The target is a DUF6984 domain-containing protein from the Rhizobium/Agrobacterium group.

Target sequence: MSQAWRDLTNSERQLIELLLAKEFPGAHALRSQLETAKVSAIDAEGSLQFRVSGALANVQQRVPTEGYYFDTEGVDYRPAVNVLLHVVEGKLHELEVYKDDGSAIETSLNAVDISRFHLP

Starting antibody Fv, with heavy (HC) and light (LC) chains each numbered sequentially: VH: QVQLQESGPGLVKPSQTLSLTCSFSGFSLSKRSIGVGWIRQPSGKGLEWLAHIYGDDDKYYNPSLKSRLTISKDTSKNQVSLKITSVTAADTAVYFCARAERSSNKFDSWGQGTLVTVSS VL: DIQMTQSTSSLSASVGDRVTITCRASQSIGNYLNWYQQKPGKAVKLLIYWASRLYSGVPSRFSGSGSGTDYTLTISSLQQEDFATYFCQQGYSNSLTFGQGTKLEIK

The two are predicted to dock like this:
């Protein structure tokens, strides 16, 4: 059951821009694709499928397109919520969101302040 | 609860194909970046990664063994299989399967292991 | 392949000691470094991922540090249940490799 295609939220856009902020081969093309991207929700965790246009990115190797946040406060240990940006055949393809231990995400990606987001 | 269980032949003759199956519960391969990997340990020695497969069917093989390895999954049965062709005494080891997570390339839950002996 | 070296194959310590175990990569691995504990007769356990992040359910006496090529696992106050072999593993490349292991023996 697919969701309607929509624009990125401000939170989603800020996050993906952070994931693409480092310089790597193809980064500029991916940032350009993001400017007009449409997304559709794929699951309850907040994963997104992309529909993009523009020049294909020349991406040949794994790139630093991943990060994480913690959806709970101030505990001794906590599973991370991972955010992984998939690029397929030079196009933004999917933002995958999943929690390390498979438990329910308590604070969604759209409710998290960008300052709590980390890059490996 | 995440659980993984290896099953294998116990004893295999040289030159034959070793077939291993990992049956798991508490997670599924519906997520693109969750998978299952195989690691082995010869008696008294360290751990050697063999292969892993993710829910999107992306597969990775140890380059030194790649020509002899085939990994596959059956998502509906919650099973991952590994075949190792042309076995020798050097393939005698305890074989583990483990839940693989793509963003950190960690193995965060392991089976108990199954011993495979290659002997004539 | 990225080679992972644990130069100490075994070490002995007493309950209550602070213990460090080292791991060196043949190239920079960008903090993609995981630590595992293996006890006889038990499943292998993940302790630390991304060099310093404690995995769920792991006691807080375990910690990880390091960057680039040099990484350490620290046990701040050794307990009897910490008798085990410890392995590092790089996750930087898609060709995963483990260190040879460090066996921790309790005096």
């Amino acid at each position: 059951m697919s969701q309607a295609w929509r624009d990125l939220t401000n939170s989603e856009r800020q996050l993906i821009e952070l994931l693409l902020a480092k310089e790597f081969p193809g980064a500029h093309a991916l940032r350009s694709q993001l400017e007009t991207a449409k997304v559709s929700a794929i699951d309850a965790e907040g994963s997104l499928q992309f529909r993009v246009s523009g020049a294909l990115a020349n991406v040949q190797q794994r790139v630093p397109t991943e990060g994480y946040y913690f959806d709970t406060e101030g505990v001794d240990y906590r599973p991370a919520v991972n955010v992984l940006l998939h690029v397929v055949e030079g196009k933004l393809h999917e933002l995958e969101v999943y929690k390390d231990d498979g438990s329910a995400i308590e604070t969604s990606l759209n409710a998290v302040d960008i300052s709590r987001f980390h890059l490996p | 609860q995440v659980q993984l269980q290896e099953s294998g032949p116990g004893l295999v003759k040289p030159s034959q194909t070793l077939s291993l199956t990992c049956s798991f519960s508490g997670f599924s391969l519906s997520k693109r970046s969750i998978g299952v990997g195989w690691i082995r340990q010869p008696s008294g020695k360290g751990l050697e990664w063999l292969a892993h497969i993710y829910g999107d069917d992306d597969k990775y093989y140890n380059p030194s063994l790649k020509s002899r390895l085939t990994i596959s999954k059956d998502t509906s049965k919650n099973q991952v299989s590994l075949k190792i062709t042309s076995v020798t005494a050097a393939d005698t080891a305890v074989y583990f399967c483990a839940r693989a997570e793509r963003s950190s390339n960690k193995f965060d839950s392991w089976g108990q292991g199954t011993l495979v002996t290659v002997s004539s | 392949d990225i080679q992972m070296t644990q130069s100490t194959s075994s070490l002995s310590a007493s309950v209550g000691d602070r213990v460090t175990i080292t791991c060196r990569a043949s190239q920079s691995i960008g903090n993609y470094l995981n630590w595992y504990q293996q006890k006889p007769g038990k499943a292998v356990k993940l302790l630390i991922y991304w060099a310093s992040r404690l995995y769920s359910g792991v006691p807080s006496r375990f910690s990880g540090s390091g960057s680039g090529t040099d990484y350490t696992l620290t046990i701040s106050s050794l307990q009897q249940e910490d008798f085990a072999t410890y392995f590092c593993q790089q996750g930087y490349s898609n060709s995963l490799t483990f260190g040879q292991g460090t066996k921790l023996e309790i005096k």

Every structure and binding outcome here is predicted by computation, and none is measured.

## Round 1

Problem: What does changing LC arginine 53 to glutamine, in CDR-L2, do to predicted binding?

Solution: The variant scores about level with the starting design and is not kept. The arginine rests against target Phe70. Glutamine preserves that contact, and also packs against and hydrogen bonds to target Tyr68. Here the extra contacts bring no clear benefit.

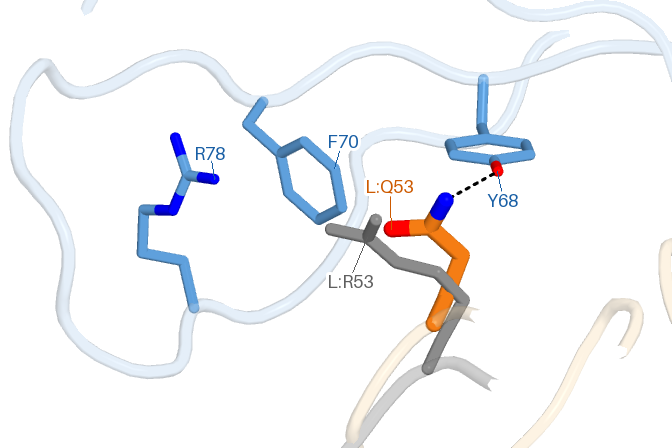
LC arginine 53 (gray) to glutamine (orange), with target Tyr68, Phe70 and Arg78 in blue. The close-ups each come from a single predicted structure, whose polar contacts are dashed; the text follows the consensus of the predictions, so the two can differ.

## Round 2

Problem: How does the starting design respond to HC glutamate 101 to threonine in CDR-H3, plus LC tyrosine 32 to asparagine in CDR-L1?

Solution: The modelled interface improves, and both mutations carry forward. HC Glu101 hydrogen bonds to target Tyr98 but holds its negative charge near target Asp100. The neutral threonine only grazes Tyr98. LC Asn32 gives up the tyrosine's contacts with target Glu66, which HC Ser103 and LC Trp50 now engage as the antibody shifts. HC Ser103 loses its hydrogen bond to target Asn82, and HC Lys106 its salt bridge to target Asp100. Relief of charge repulsion may outweigh these losses, though neither mutation is tested alone.

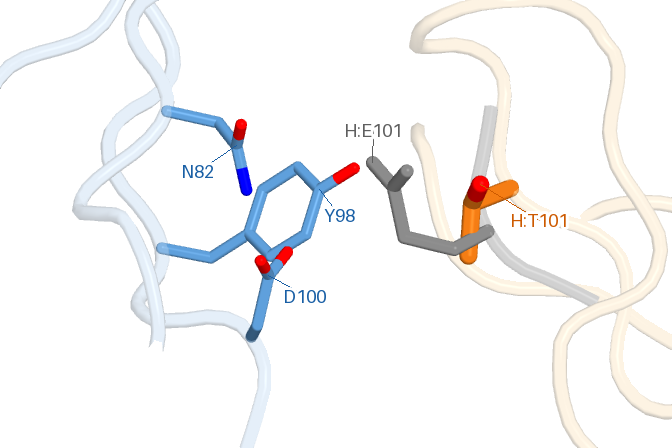
HC glutamate 101 to threonine, with target Asn82, Tyr98 and Asp100.

## Round 3

Problem: What follows from HC serine 33 to isoleucine (CDR-H1), HC serine 104 to arginine (CDR-H3) and LC tyrosine 92 to valine (CDR-L3)?

Solution: The trio is predicted to diminish binding sharply and is dropped. No reliable binding arrangement emerges, so only the old contacts offer clues. HC Ser33 hydrogen bonds to target His86 and Glu96, while the other two residues merely brush the target. Losing that hydroxyl is one plausible cause, and crowding by the arginine is another.

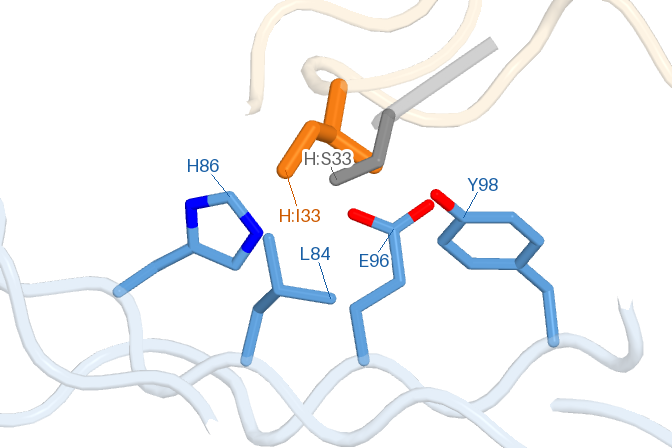
HC serine 33 to isoleucine, with target His86, Glu96 and Tyr98.

## Round 4

Problem: What happens when HC lysine 106 to arginine and HC aspartate 108 to leucine, both in CDR-H3, accompany LC arginine 53 to glutamine?

Solution: This combination is expected to enhance affinity and becomes the best design so far. HC Lys106 has no lasting target contact, whereas in a shifted pose the arginine forms a salt bridge with target Asp100 and a hydrogen bond with target Asn82. Its broad guanidinium group suits such neighbouring partners. HC Leu108 just reaches Asp100, replacing an unengaged acid that may have been unfavorable nearby. LC Gln53 again hydrogen bonds to target Tyr68 and lies against Phe70. Since that mutation was neutral in round 1, the HC pair probably matters, but the credit cannot be divided.

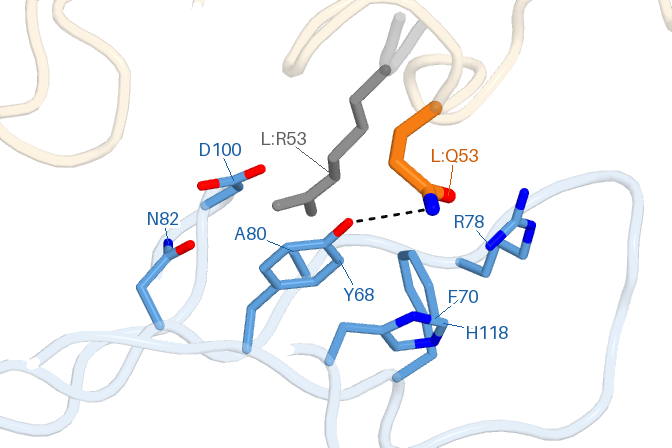
LC arginine 53 to glutamine, with target residues including Tyr68 and Phe70.

## Round 5

Problem: Does HC serine 104 to alanine, alone in CDR-H3, alter the prediction?

Solution: It is predicted to boost binding, and the alanine is kept. Serine makes only glancing contact with target Glu66, while alanine hydrogen bonds to it through the backbone. A methyl group cannot form that bond itself, so removing the hydroxyl probably helps the loop settle against the target.

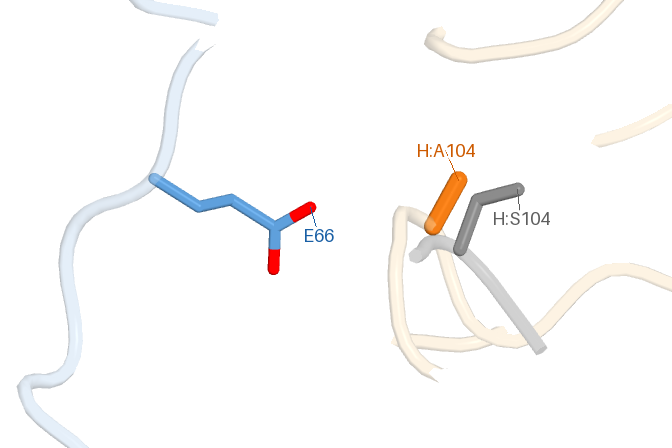
HC serine 104 to alanine, with target Glu66.

## Round 6

Problem: How does HC threonine 101 to lysine fare alongside LC glutamine 53 to arginine?

Solution: The pair scores far below the best design so far and is discarded. The antibody cannot be placed with confidence. HC Thr101 and LC Gln53 each pack against and hydrogen bond to a target tyrosine, Tyr98 and Tyr68 respectively. Earlier designs accommodate LC Arg53, so the long, charged lysine is the likelier cause.

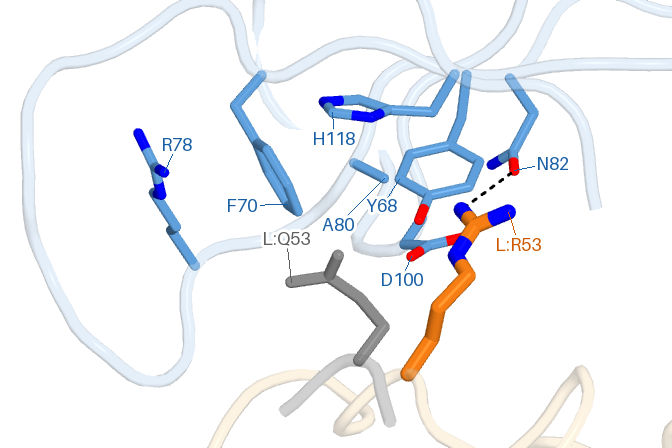
LC glutamine 53 to arginine, with target residues including Tyr68 and Phe70.

## Round 7

Problem: What comes of HC arginine 99 to tryptophan and HC alanine 104 to tyrosine in CDR-H3, with LC tryptophan 50 to arginine in CDR-L2?

Solution: The modelled interface deteriorates severely, leaving no trustworthy pose, and none is retained. HC Arg99 normally hydrogen bonds to the backbone of target Asp100, HC Ala104 bonds to target Glu66, and LC Trp50 covers target Glu66, Tyr68 and Pro120. Either bulky rings in CDR-H3 or loss of the flat LC tryptophan could be responsible.

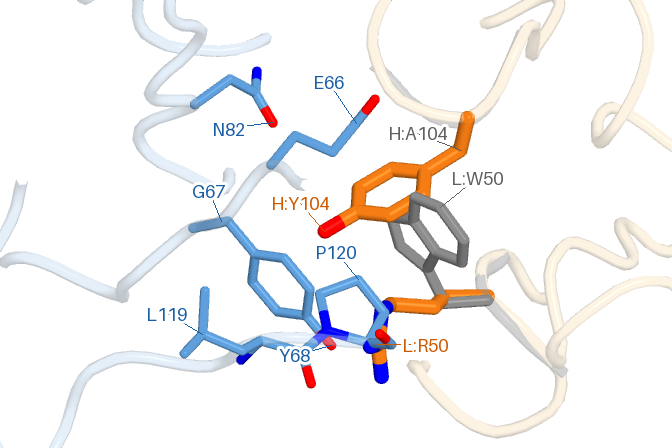
LC tryptophan 50 to arginine and HC alanine 104 to tyrosine, overlaid on the earlier pose with target Glu66, Tyr68 and Pro120.

## Round 8

Problem: What is the effect of HC arginine 32 to threonine in CDR-H1?

Solution: Predicted binding is essentially unchanged, and the arginine stays. Threonine forfeits a salt bridge to target Glu94, a hydrogen bond to target His93 and packing against target His86 and Glu96. The backbone hydrogen bond to Glu96 survives, and HC Arg102 picks up contact with His86. This suggests that the backbone matters more here than the side chain.

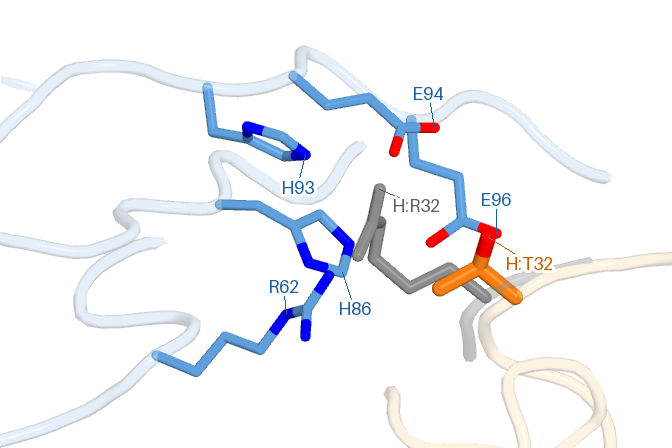
HC arginine 32 to threonine, with target His86, His93, Glu94 and Glu96.

## Round 9

Problem: Where does a design land with HC arginine 32 to lysine, HC threonine 101 to isoleucine and HC serine 103 to glutamate?

Solution: It scores far below the best design so far, with no dependable pose, and is set aside. In CDR-H3, HC Ser103 hydrogen bonds to target Glu66 and Asn82, so glutamate there would probably face a like charge. Isoleucine also lacks the hydroxyl that HC Thr101 offers target Tyr98. Given the tolerance at HC position 32 in round 8, these two mutations are the stronger suspects.

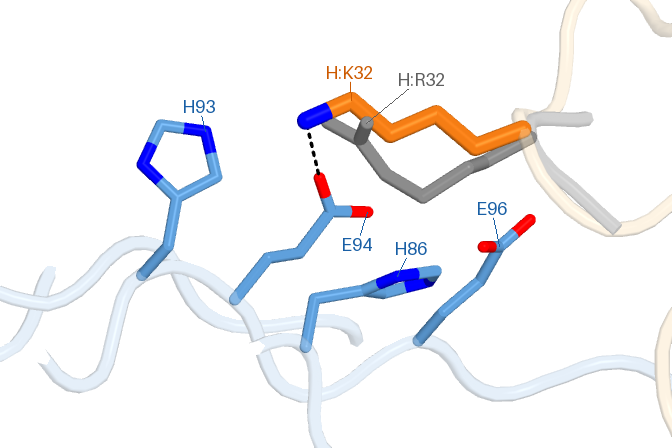
HC arginine 32 to lysine, with target His86, His93, Glu94 and Glu96.

## Round 10

Problem: What if HC serine 33 to asparagine is paired with HC serine 103 to phenylalanine?

Solution: Together they are expected to reduce affinity greatly, so both serines remain. The variant's placement is uncertain. Each serine bonds through both side chain and backbone, HC Ser33 to target Glu96 and HC Ser103 to target Glu66, Asn82 and Tyr98. Such close approaches may leave little room for larger residues.

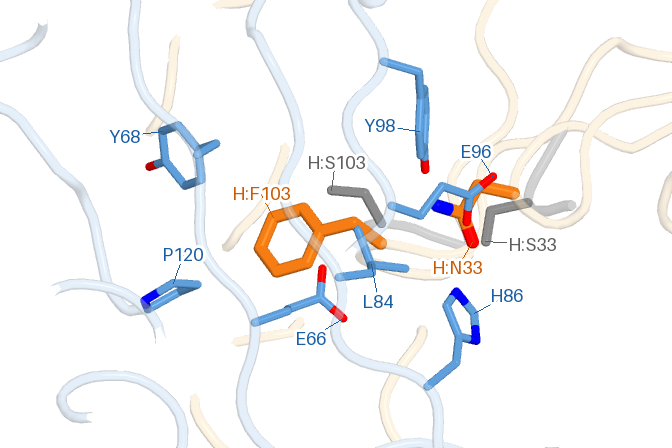
HC serine 103 to phenylalanine and HC serine 33 to asparagine, overlaid on the earlier pose with target Glu66, Glu96 and Tyr98.

## Round 11

Problem: How do HC lysine 31 to arginine, HC arginine 32 to serine and LC glutamine 53 to arginine act together?

Solution: They are predicted to diminish binding steeply and are rejected. In CDR-H1, HC Lys31 forms salt bridges with target Asp43 and Glu45 and hydrogen bonds to the backbone of target Val97. Arginine keeps the charge but changes the shape, perhaps compounding the loss of the other two side chains' bonds. With no credible pose to inspect, the cause stays unresolved.

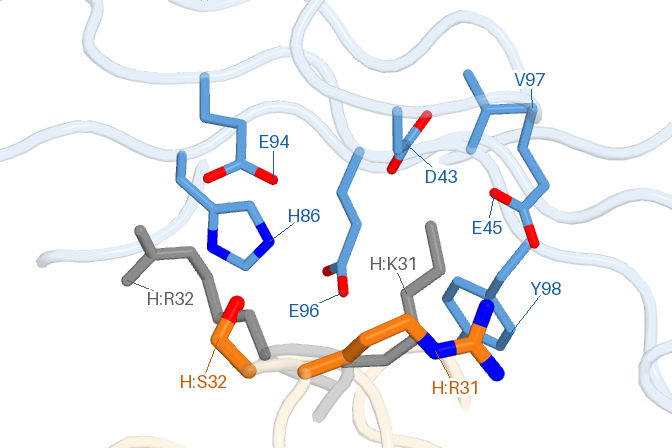
HC lysine 31 to arginine and HC arginine 32 to serine, overlaid on the earlier pose with target Asp43, Glu45 and Glu94.

## Round 12

Problem: What results from HC arginine 99 to tyrosine with LC tryptophan 50 to lysine?

Solution: The modelled interface deteriorates badly, its geometry becomes unreliable, and neither mutation is kept. Tyrosine may not reproduce the arginine's bond to the backbone of target Asp100. Lysine could in principle pair with target Glu66, but offers no ring to target Tyr68 and Pro120. As in round 7, both positions change together, so their effects cannot be separated.

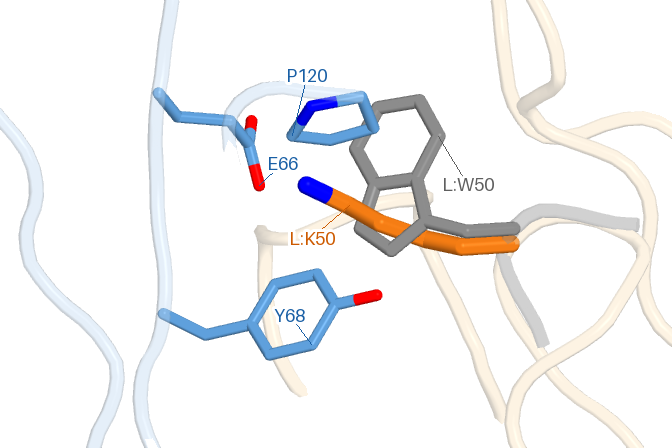
LC tryptophan 50 to lysine, overlaid on the earlier pose with target Glu66, Tyr68 and Pro120.

## Round 13

Problem: How does HC arginine 102 to phenylalanine, in CDR-H3, affect the design?

Solution: This single mutation is expected to reduce affinity substantially and is not adopted. The arginine lies against target Arg62 and Leu84, despite sharing a charge with Arg62. Phenylalanine removes that repulsion, keeps both contacts and adds target Pro64, while HC Tyr60 gains a hydrogen bond to Arg62. However, HC Ser103 loses its backbone hydrogen bond to target Tyr98. Disturbing the loop may cost more than the local gains repay.

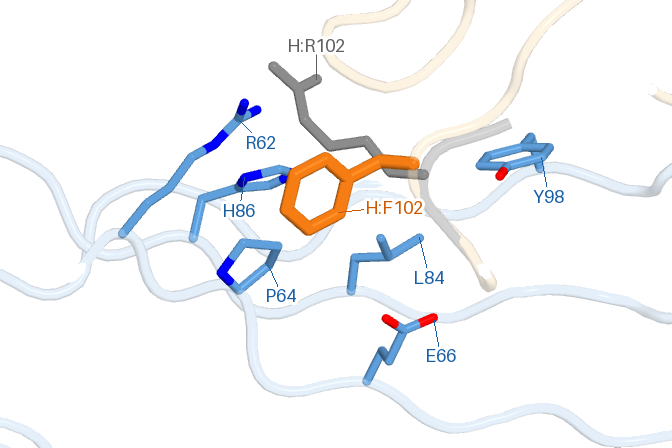
HC arginine 102 to phenylalanine, with target Arg62, Pro64 and Leu84.

## Round 14

Problem: What is predicted for HC serine 33 to histidine, HC serine 103 to tryptophan and, in the framework, LC tyrosine 49 to arginine?

Solution: The variant scores far below the best design so far and is abandoned. It has no convincing docked position. Rings replace both closely bonded serines, and the LC tyrosine that leans on target Tyr68 is gone. Crowding would agree with round 10, although no mutation is isolated.

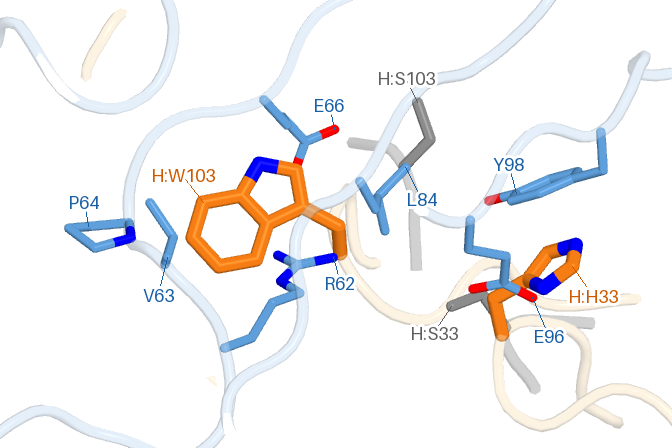
HC serine 103 to tryptophan and HC serine 33 to histidine, overlaid on the earlier pose with target Glu66, Glu96 and Tyr98.

## Round 15

Problem: What about HC serine 33 to arginine, HC arginine 106 to histidine and LC tyrosine 55 to serine (CDR-L2)?

Solution: Predicted binding diminishes greatly, no clear pose forms, and the set is dropped. Arginine might seem to complement target Glu96, but may not fit the serine's space. Histidine, shorter and mostly neutral, is unlikely to preserve the salt bridge from HC Arg106 to target Asp100. LC Tyr55 only skims Asp100, making it a less obvious cause.

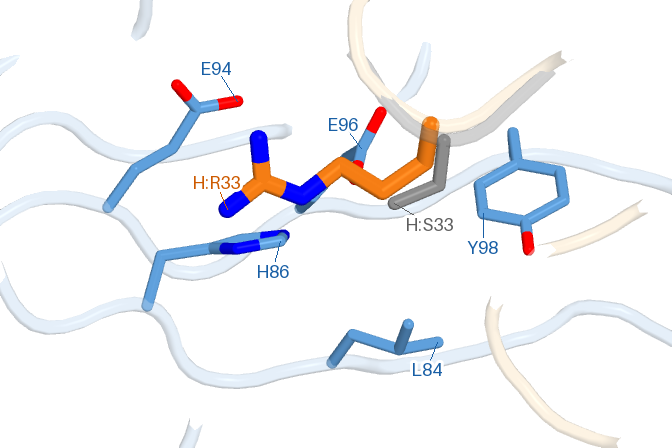
HC serine 33 to arginine, with target His86, Glu94, Glu96 and Tyr98.

## Round 16

Problem: How does the design respond to HC lysine 31 to arginine, HC leucine 108 to alanine and LC tyrosine 49 to isoleucine?

Solution: The modelled interface deteriorates sharply, and none carries forward. HC Arg31 retains the lysine's salt bridges and hydrogen bond, but not its packing against target Glu45 and Tyr98. HC Ala108 and LC Ile49 lose touch with target Asp100 and Tyr68, respectively. Hydrogen bonds also vanish from HC Thr101 and Ser103 to target Tyr98, and from HC Arg106 to target Asn82, suggesting that the combination unsettles CDR-H3.

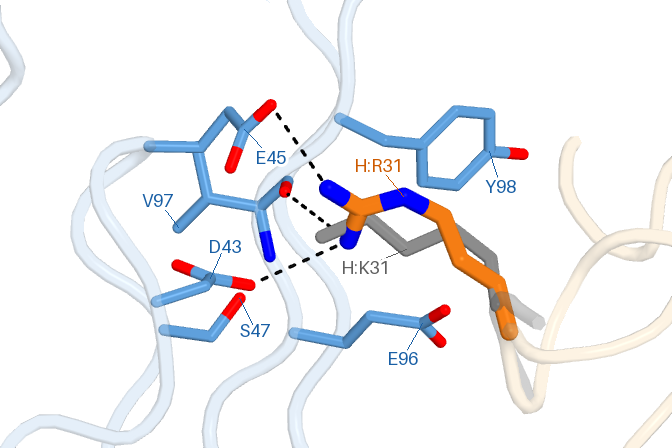
HC lysine 31 to arginine, with target Asp43, Glu45, Val97 and Tyr98.

## What the predictions favor

The overall best is the round 5 design, which scores far above the start and has a confidently modelled interface. Its HC carries glutamate 101 to threonine, serine 104 to alanine, lysine 106 to arginine and aspartate 108 to leucine. Its LC carries tyrosine 32 to asparagine and arginine 53 to glutamine.

Final sequence: VH: QVQLQESGPGLVKPSQTLSLTCSFSGFSLSKRSIGVGWIRQPSGKGLEWLAHIYGDDDKYYNPSLKSRLTISKDTSKNQVSLKITSVTAADTAVYFCARATRSANRFLSWGQGTLVTVSS VL: DIQMTQSTSSLSASVGDRVTITCRASQSIGNNLNWYQQKPGKAVKLLIYWASQLYSGVPSRFSGSGSGTDYTLTISSLQQEDFATYFCQQGYSNSLTFGQGTKLEIK

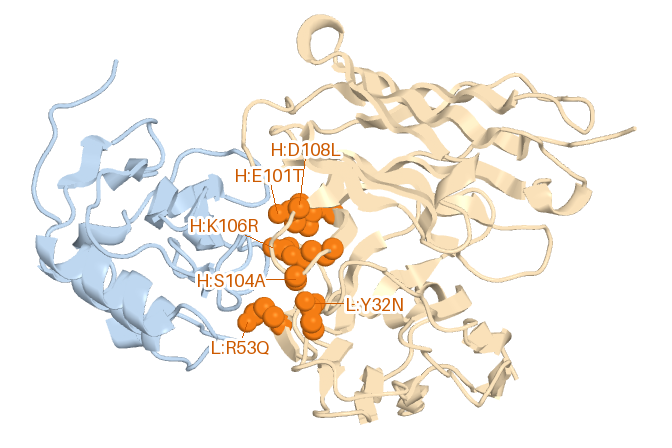
The final complex, with the target pale blue, the antibody pale orange and side chains that differ from the start as orange spheres.

The predictions favor positive charges facing the target's acids: HC Lys31 at Asp43 and Glu45, and HC Arg106 at Asp100. They favor small residues where the loops approach closely, with HC Ser33, Thr101, Ser103 and Ala104 bonding to the target's Glu66, Asn82, Glu96 and Tyr98. Around target Tyr68, the preferred design offers aromatic LC Tyr49 and Trp50 and polar LC Gln53. HC position 32 tolerates threonine, whereas HC position 102 prefers arginine to phenylalanine.

The things to avoid, inferred mostly from combined mutations, are an acid beside target Asp100, bulk at the small HC positions, and replacing HC Arg99 and LC Trp50 together. Extra contacts appear to be a poor trade when they cost CDR-H3 its hydrogen bonding to target Tyr98.